# Review of a minibinder against the exodeoxyribonuclease 7 small subunit

The binder covers a long helical surface on the exodeoxyribonuclease 7 small subunit from Coprococcus, where leucines, isoleucines and other nonpolar side chains lie among charged and polar ones. It is an 88-residue minibinder that meets this surface with its first helix, its third helix and its N-terminal loop. All target–binder complexes here are models, and the binding outcomes are predicted from them rather than measured.

Target sequence: MAEDTQNMDTADTLQDVSIEEALARLDEIAAALENTDTGLKESMELYSEGVQLINRCRNYLCDVEKEMITLSGQEEA

Starting binder sequence: MNKIAKVIREVMGMIDKMENIVEKAGKGEITAKEILEETEKITENIEKQISETLPEEDEEDRKAKEFFLKFAKIIIKVVLKIALKKAS

Folding the sequences together gives this model.
């Protein structure tokens, strides 16, 4: 198992398809929340989904940050 | 220098500020006008932070800058609409 994250590029981590799908869904949620036809129950469900997707994005960024810090630590004087 | 780690910290800080606005809106502690004003300040700040941290001198920095700006704008848009809905 010699394949390793040591050679990962920043661009590779930023091109995660899952994160792009999360952003697209968030955009849909924003539009739905602006729609006056959206009832209270649906609005609460959209809030919850939006928060969960934002937390997923935050966790993803946190993981990438930790990997970037690890790579920087190898270069720090 | 770890530009990506720095931008990520800046973006996570922005998310924290936006979530605080939503919490205040749910408690009735912030008006719709204040939500819009604070969101505009947060947007200007994160755009400045990303642009300064990723000055786009090569293709990888340019792609990263575009990603984080798009990411930040979408998050702000969603959280703003959630906050305004809760304040109404």
């Amino acid at each position: 198992m010699a394949e390793d994250t040591q050679n990962m590029d920043t661009a590779d981590t930023l091109q995660d398809v899952s994160i792009e799908e999360a952003l697209a869904r968030l955009d849909e949620i924003a539009a739905a929340l602006e729609n006056t036809d959206t009832g209270l129950k649906e609005s609460m469900e959209l809030y919850s989904e939006g928060v969960q997707l934002i937390n997923r994005c935050r966790n993803y960024l946190c993981d990438v940050e930790k990997e970037m810090i690890t790579l920087s630590g190898q270069e720090e004087a | 220098m770890n530009k990506i780690a720095k931008v990520i910290r800046e973006v996570m800080g922005m998310i924290d500020k936006m979530e605080n606005i939503v919490e205040k809106a749910g408690k009735g502690e912030i008006t719709a006008k204040e939500i819009l004003e604070e969101t505009e300040k947060i947007t200007e700040n994160i755009e400045k932070q990303i642009s300064e941290t990723l000055p786009e001198e090569d293709e990888e920095d340019r792609k990263a800058k575009e990603f984080f700006l798009k990411f930040a704008k979408i998050i702000i848009k969603v959280v703003l609409k959630i906050a305004l809905k809760k304040a109404s």

Every edit is to the binder. Each design is built on and compared with the parent sequence, meaning the best one up to that point.

1. The edit p.Ile8Pro replaces a first-helix isoleucine that rests against target Leu61, Val64 and Glu65. It is predicted to be neutral, and the parent sequence stands. Proline keeps those neighbors and adds target Met68, a gain that may be offset by the strain proline usually puts on a helix.

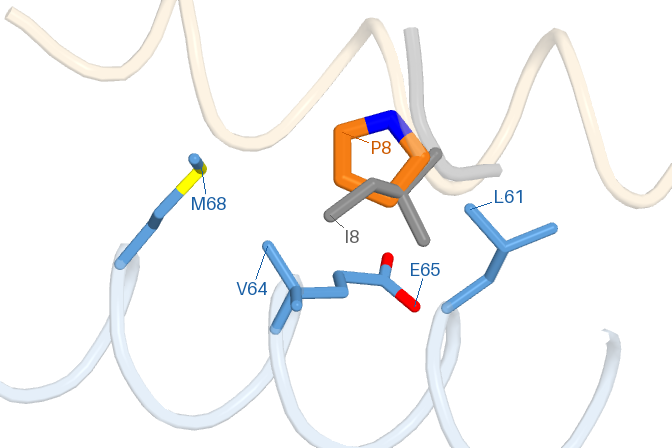
Binder edit p.Ile8Pro, with the old side chain in gray, the new one in orange, and target Leu61, Val64, Glu65 and Met68 in blue. Here and below, any dashes link polar atoms that lie close in one sampled model; only those that persist from model to model count as bonds in the text.

2. In the third helix, p.Lys81Leu removes a lysine that lies against target Glu34 and forms a salt bridge with it. The predicted effect is neutral, so the parent sequence is unchanged. Leucine touches target Ala30 and Leu33 as well as Glu34, which suggests an even trade of a charge pair for nonpolar contact.

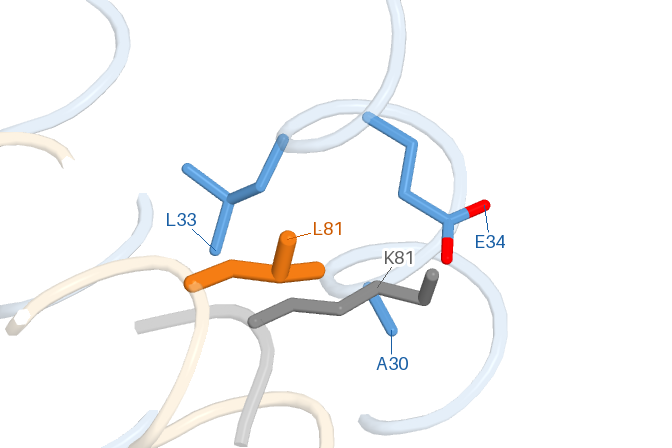
Binder edit p.Lys81Leu beside target Ala30, Leu33 and Glu34.

3. The design p.Lys81Leu/p.Lys85Leu replaces both the lysine paired with target Glu34 and another, a turn along, that leans on target Tyr47. The combination is predicted to be beneficial and becomes the parent sequence. Binder Leu81 again meets target Ala30, Leu33 and Glu34, while binder Leu85 contacts target Ser43. Since p.Lys81Leu alone makes no difference, the gain appears to need the edit at 85, by itself or in partnership. Shedding a charge beside a partly nonpolar patch may be what helps.

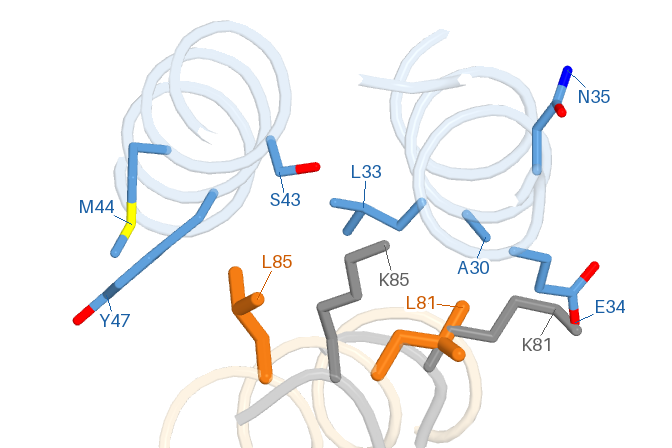
Binder edits p.Lys81Leu/p.Lys85Leu with target Ala30, Leu33, Glu34, Ser43 and Tyr47.

4. On this new background, p.Ile8Pro again replaces the isoleucine lying against target Leu61, Val64 and Glu65. Here the edit is predicted to be beneficial, and it is carried forward. Proline has the same partners, but elsewhere binder Val11 reaches target Leu61, and binder Phe67 and Phe71 reach target Tyr60. A small shift in how the binder sits could account for the gain, though the contacts do not show why it depends on the background.

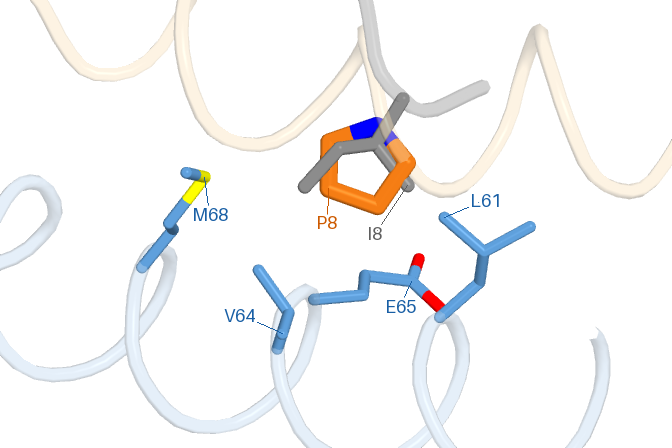
Binder edit p.Ile8Pro among target Leu61, Val64, Glu65 and Met68.

5. With p.Asn2Asp/p.Met12Gln, the edits fall on a loop asparagine touching target Ser72 and a first-helix methionine spanning target Leu61, Cys62 and Glu65. This pair is predicted to be deleterious and is dropped. Binder Asp2 only grazes Ser72, binder Gln12 turns to target Arg58, and binder Phe71 loses target Tyr60. Losing the methionine's nonpolar contact is a plausible cause, but neither edit is tested alone.

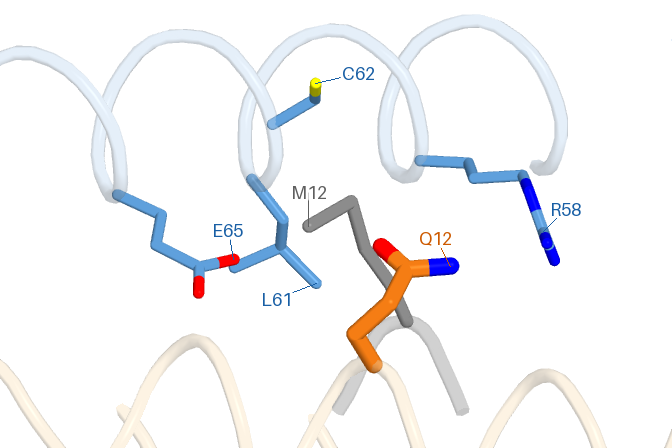
Binder edit p.Met12Gln near target Arg58, Leu61, Cys62 and Glu65.

6. The design p.Asp16Ala/p.Ile82Arg changes a first-helix aspartate salt-bridged to target Arg58 and a third-helix isoleucine set against target Tyr47. The prediction is strongly deleterious, and neither edit is kept. The binder has no reliable placement in the model, so new contacts cannot be read. The cost could come from the lost charge pair, from a long charged side chain at a nonpolar contact, or from both.

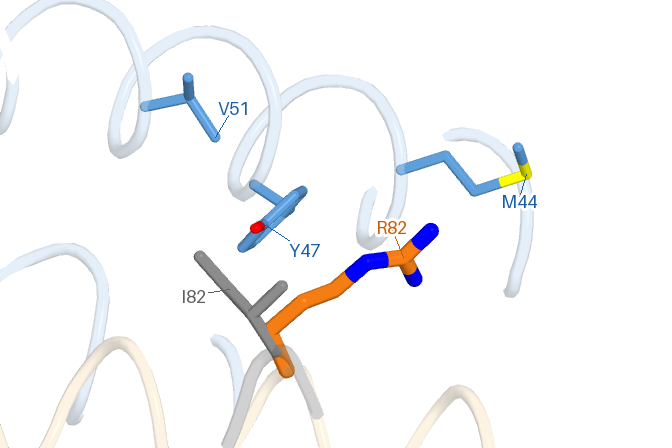
Binder edit p.Ile82Arg with target Met44, Tyr47 and Val51.

7. The edit p.Phe71Tyr adds a hydroxyl to a third-helix ring surrounded by target Ile19, Leu23, Cys57, Tyr60 and Leu61. It is predicted to be deleterious by a wide margin, and the parent sequence stays. The modeled complex is too uncertain to interpret. Probably this nonpolar pocket offers the hydroxyl neither room nor a hydrogen-bond partner to make up for the water it must shed.

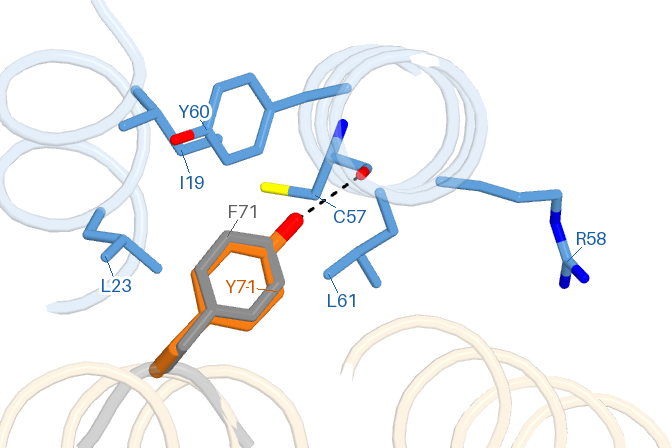
Binder edit p.Phe71Tyr amid target Ile19, Leu23, Cys57, Tyr60 and Leu61.

8. At the same position, p.Phe71Met puts a flexible thioether in place of the ring that contacts target Ile19, Leu23, Cys57, Tyr60 and Leu61. Predicted to be beneficial, it joins the parent sequence. Methionine retains all of those partners except Cys57, and binder Met1 now touches target Ser72. Taken with the tyrosine result, this suggests that the pocket prefers a nonpolar side chain able to adapt to its shape and does not need an aromatic ring.

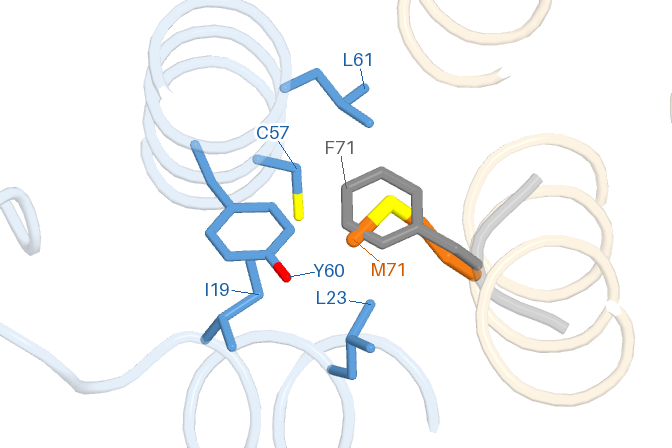
Binder edit p.Phe71Met with target Ile19, Leu23, Cys57, Tyr60 and Leu61.

9. The design p.Phe68Asn/p.Leu81Gln brings amides into the third helix, replacing a phenylalanine on target Leu61 and the leucine on target Ala30, Leu33 and Glu34. Together the edits are predicted to be neutral, and they are not adopted. Binder Asn68 hardly reaches Leu61, whereas binder Gln81 keeps the leucine's neighbors. Binder Lys77 moves its salt bridge from target Glu34 to Asp27, and binder Met1 leaves target Ser72. Both edited positions seem tolerant, unless opposing effects cancel.

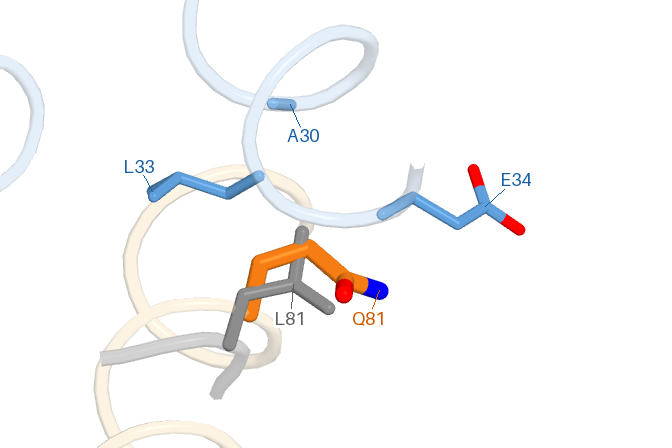
Binder edit p.Leu81Gln next to target Ala30, Leu33 and Glu34.

10. The edit p.Ile74His replaces a third-helix isoleucine seated on target Leu23 and Leu26. A deleterious effect is predicted, so isoleucine stays. Histidine holds on to Leu23 but exchanges Leu26 for target Asp27. Its flat, polar ring is likely a poorer match for these leucines than a branched hydrocarbon is.

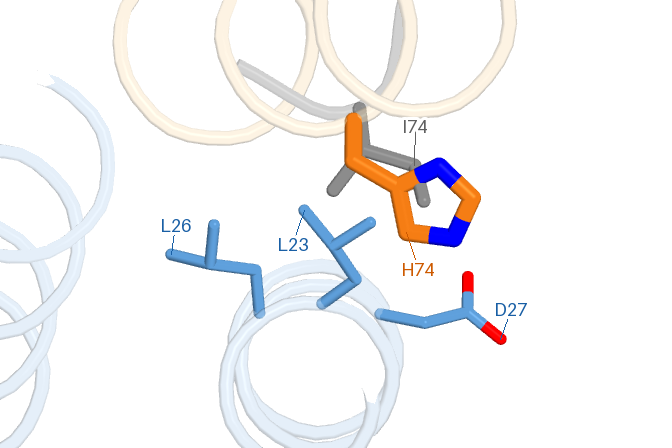
Binder edit p.Ile74His beside target Leu23, Leu26 and Asp27.

11. At the N-terminus, p.Met1Ser shortens a loop residue that touches target Ser72. The change is predicted to be beneficial and enters the parent sequence. Serine makes only marginal contact with Ser72, so the contacts do not explain the gain. A small polar residue may simply suit an exposed chain end.

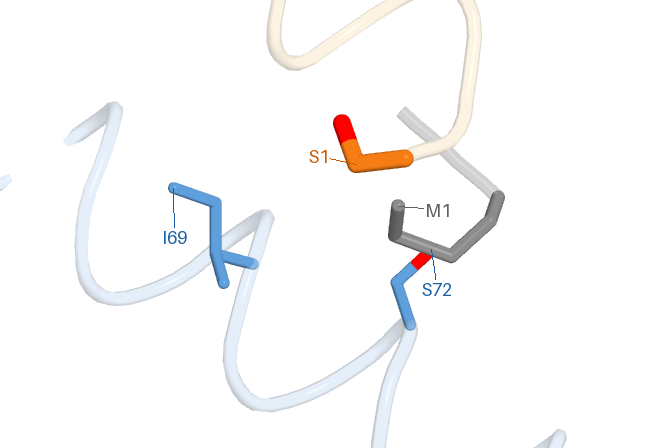
Binder edit p.Met1Ser near target Ile69 and Ser72.

12. The design p.Asn2Thr/p.Ile15Glu alters the loop asparagine, now hydrogen-bonded to target Ser72, and a first-helix isoleucine lying along target Arg58. It is predicted to be strongly deleterious and is set aside. The model yields no dependable binding arrangement. Either the loss of the asparagine's hydrogen bond or the new charge at 15 could contribute, and this design cannot separate them.

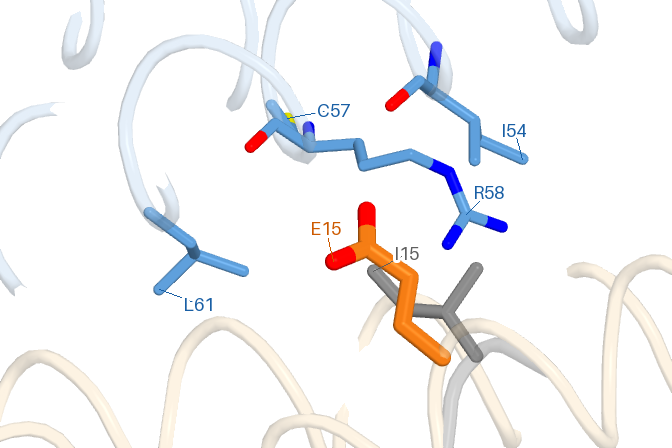
Binder edit p.Ile15Glu, overlaid on the parent sequence's pose, with target Ile54, Cys57, Arg58 and Leu61.

13. Made alone, p.Ile15Glu replaces the isoleucine against target Arg58 and leaves binder Asn2 intact. This too is predicted to be strongly deleterious, and isoleucine is retained. The binder's placement is again uncertain. This edit is enough to produce a loss like that of design 12, although the effect of threonine at 2 remains unknown. Glutamate near arginine might look attractive, but the isoleucine probably covers the arginine's hydrocarbon stem, where a buried carboxylate would be costly.

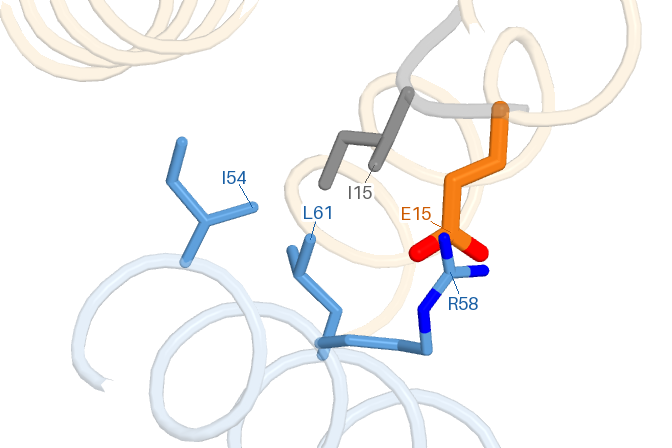
Binder edit p.Ile15Glu, superimposed on the parent sequence's pose, with target Ile54, Arg58 and Leu61.

14. The edit p.Val78Phe enlarges a third-helix valine in contact with target Leu26, Ala30 and Ile54. The prediction is neutral, and valine remains. The ring gives up Ala30, keeps the others and extends to target Ile29, Leu33 and Gly50. Binder Ile74 also picks up target Leu23, and binder Lys77 switches from target Glu34 to Asp27. The site evidently has room, but touching more of the target brings no predicted advantage.

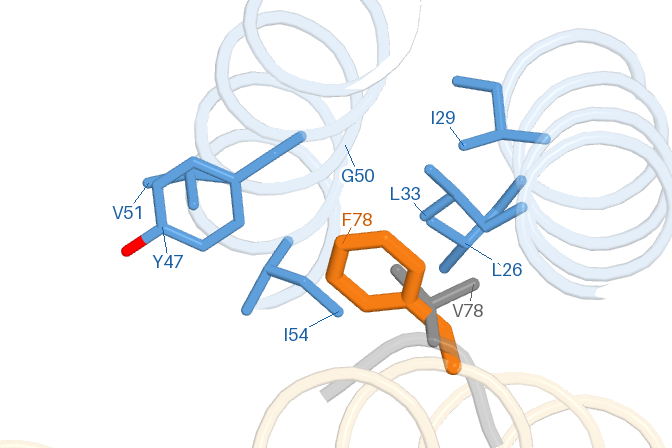
Binder edit p.Val78Phe among target Leu26, Ile29, Leu33, Gly50 and Ile54.

15. In the first helix, p.Val11Ile adds a carbon to a valine that meets target Leu61. This is predicted to be neutral and is not carried forward. Isoleucine meets the same leucine and nothing new, so the two branched side chains appear to do the same job.

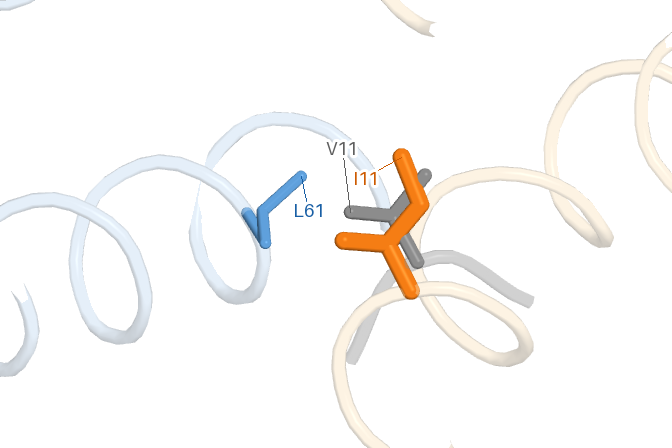
Binder edit p.Val11Ile beside target Leu61.

16. The edit p.Glu19Phe exchanges a first-helix glutamate, salt-bridged to target Arg58, for an aromatic residue. With a predicted effect that is neutral, the parent sequence stands. Phenylalanine settles on target Val51 and Ile54, while binder Phe67 loses target Leu23. The new nonpolar contact may roughly repay what is lost.

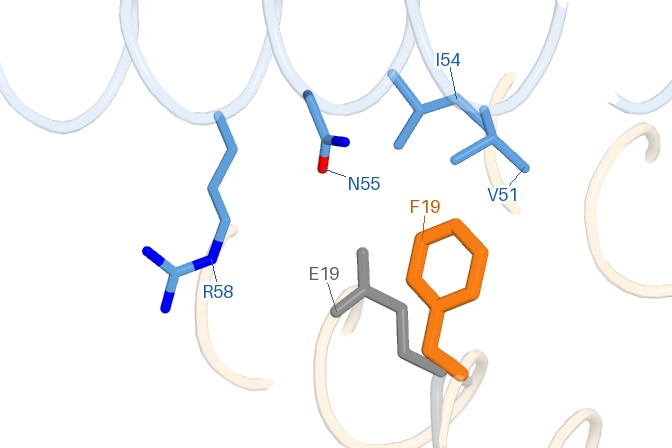
Binder edit p.Glu19Phe with target Val51, Ile54, Asn55 and Arg58.

17. The edit p.Phe67Val shrinks a third-helix residue that covers target Ile19, Leu23 and Tyr60. It is predicted to be deleterious, and phenylalanine is kept. Valine makes no consistent contact with the target, most likely because it is too short to reach this patch.

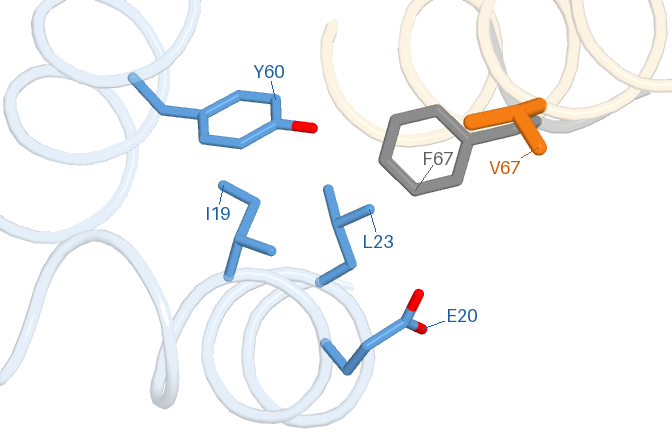
Binder edit p.Phe67Val near target Ile19, Glu20, Leu23 and Tyr60.

18. Toward the binder's C-terminus, p.Leu85Gln replaces the leucine touching target Ser43. The outcome is predicted to be neutral, so leucine stays. Glutamine rests on target Tyr47 instead, as the starting lysine does. This suggests that the benefit in design 3 owes more to removing lysine than to any special fit of leucine.

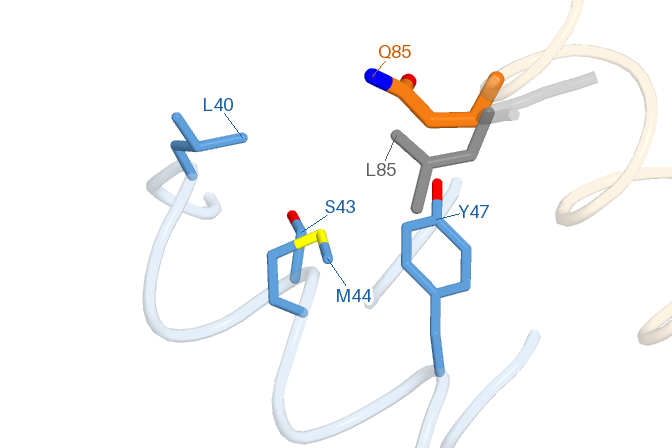
Binder edit p.Leu85Gln with target Leu40, Ser43, Met44 and Tyr47.

The best sequence overall is design 11, which carries p.Met1Ser/p.Ile8Pro/p.Phe71Met/p.Lys81Leu/p.Lys85Leu relative to the start. It is predicted to bind far better than the starting sequence, and its interface is modeled with confidence.

Final binder sequence: SNKIAKVPREVMGMIDKMENIVEKAGKGEITAKEILEETEKITENIEKQISETLPEEDEEDRKAKEFFLKMAKIIIKVVLLIALLKAS

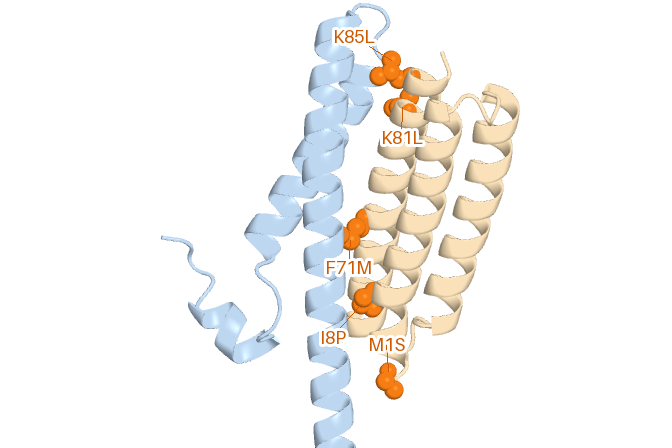
The whole final complex, with the target in pale blue, the binder in pale orange, and the side chains that differ from the start as orange spheres.

The predictions favor a binder whose third helix lays nonpolar side chains over target Ile19, Leu23, Leu26, Tyr60 and Leu61. Binder position 71 does best with methionine, less well with phenylalanine and very poorly with tyrosine. Position 67 appears to need the reach of a large side chain such as phenylalanine, and position 74 prefers isoleucine to histidine.

On the binder's first helix, the models favor nonpolar Ile15 against target Arg58, and Pro8 near target Leu61, Val64 and Glu65 once the lysines at binder positions 81 and 85 are replaced. Binder Asn2, Met12, Asp16 and Ile82 are sensible to preserve, although the evidence for each comes only from paired edits. Toward the ends of the binder, the favored choices are serine at position 1 and uncharged residues at 81 and 85, where leucine and glutamine both seem acceptable.

Extra bulk at binder positions 11, 19 and 78 is tolerated without predicted gain. The changes that the predictions most clearly disfavor are a carboxylate at 15 and a ring hydroxyl at 71, followed by a short side chain at 67 and a polar ring at 74.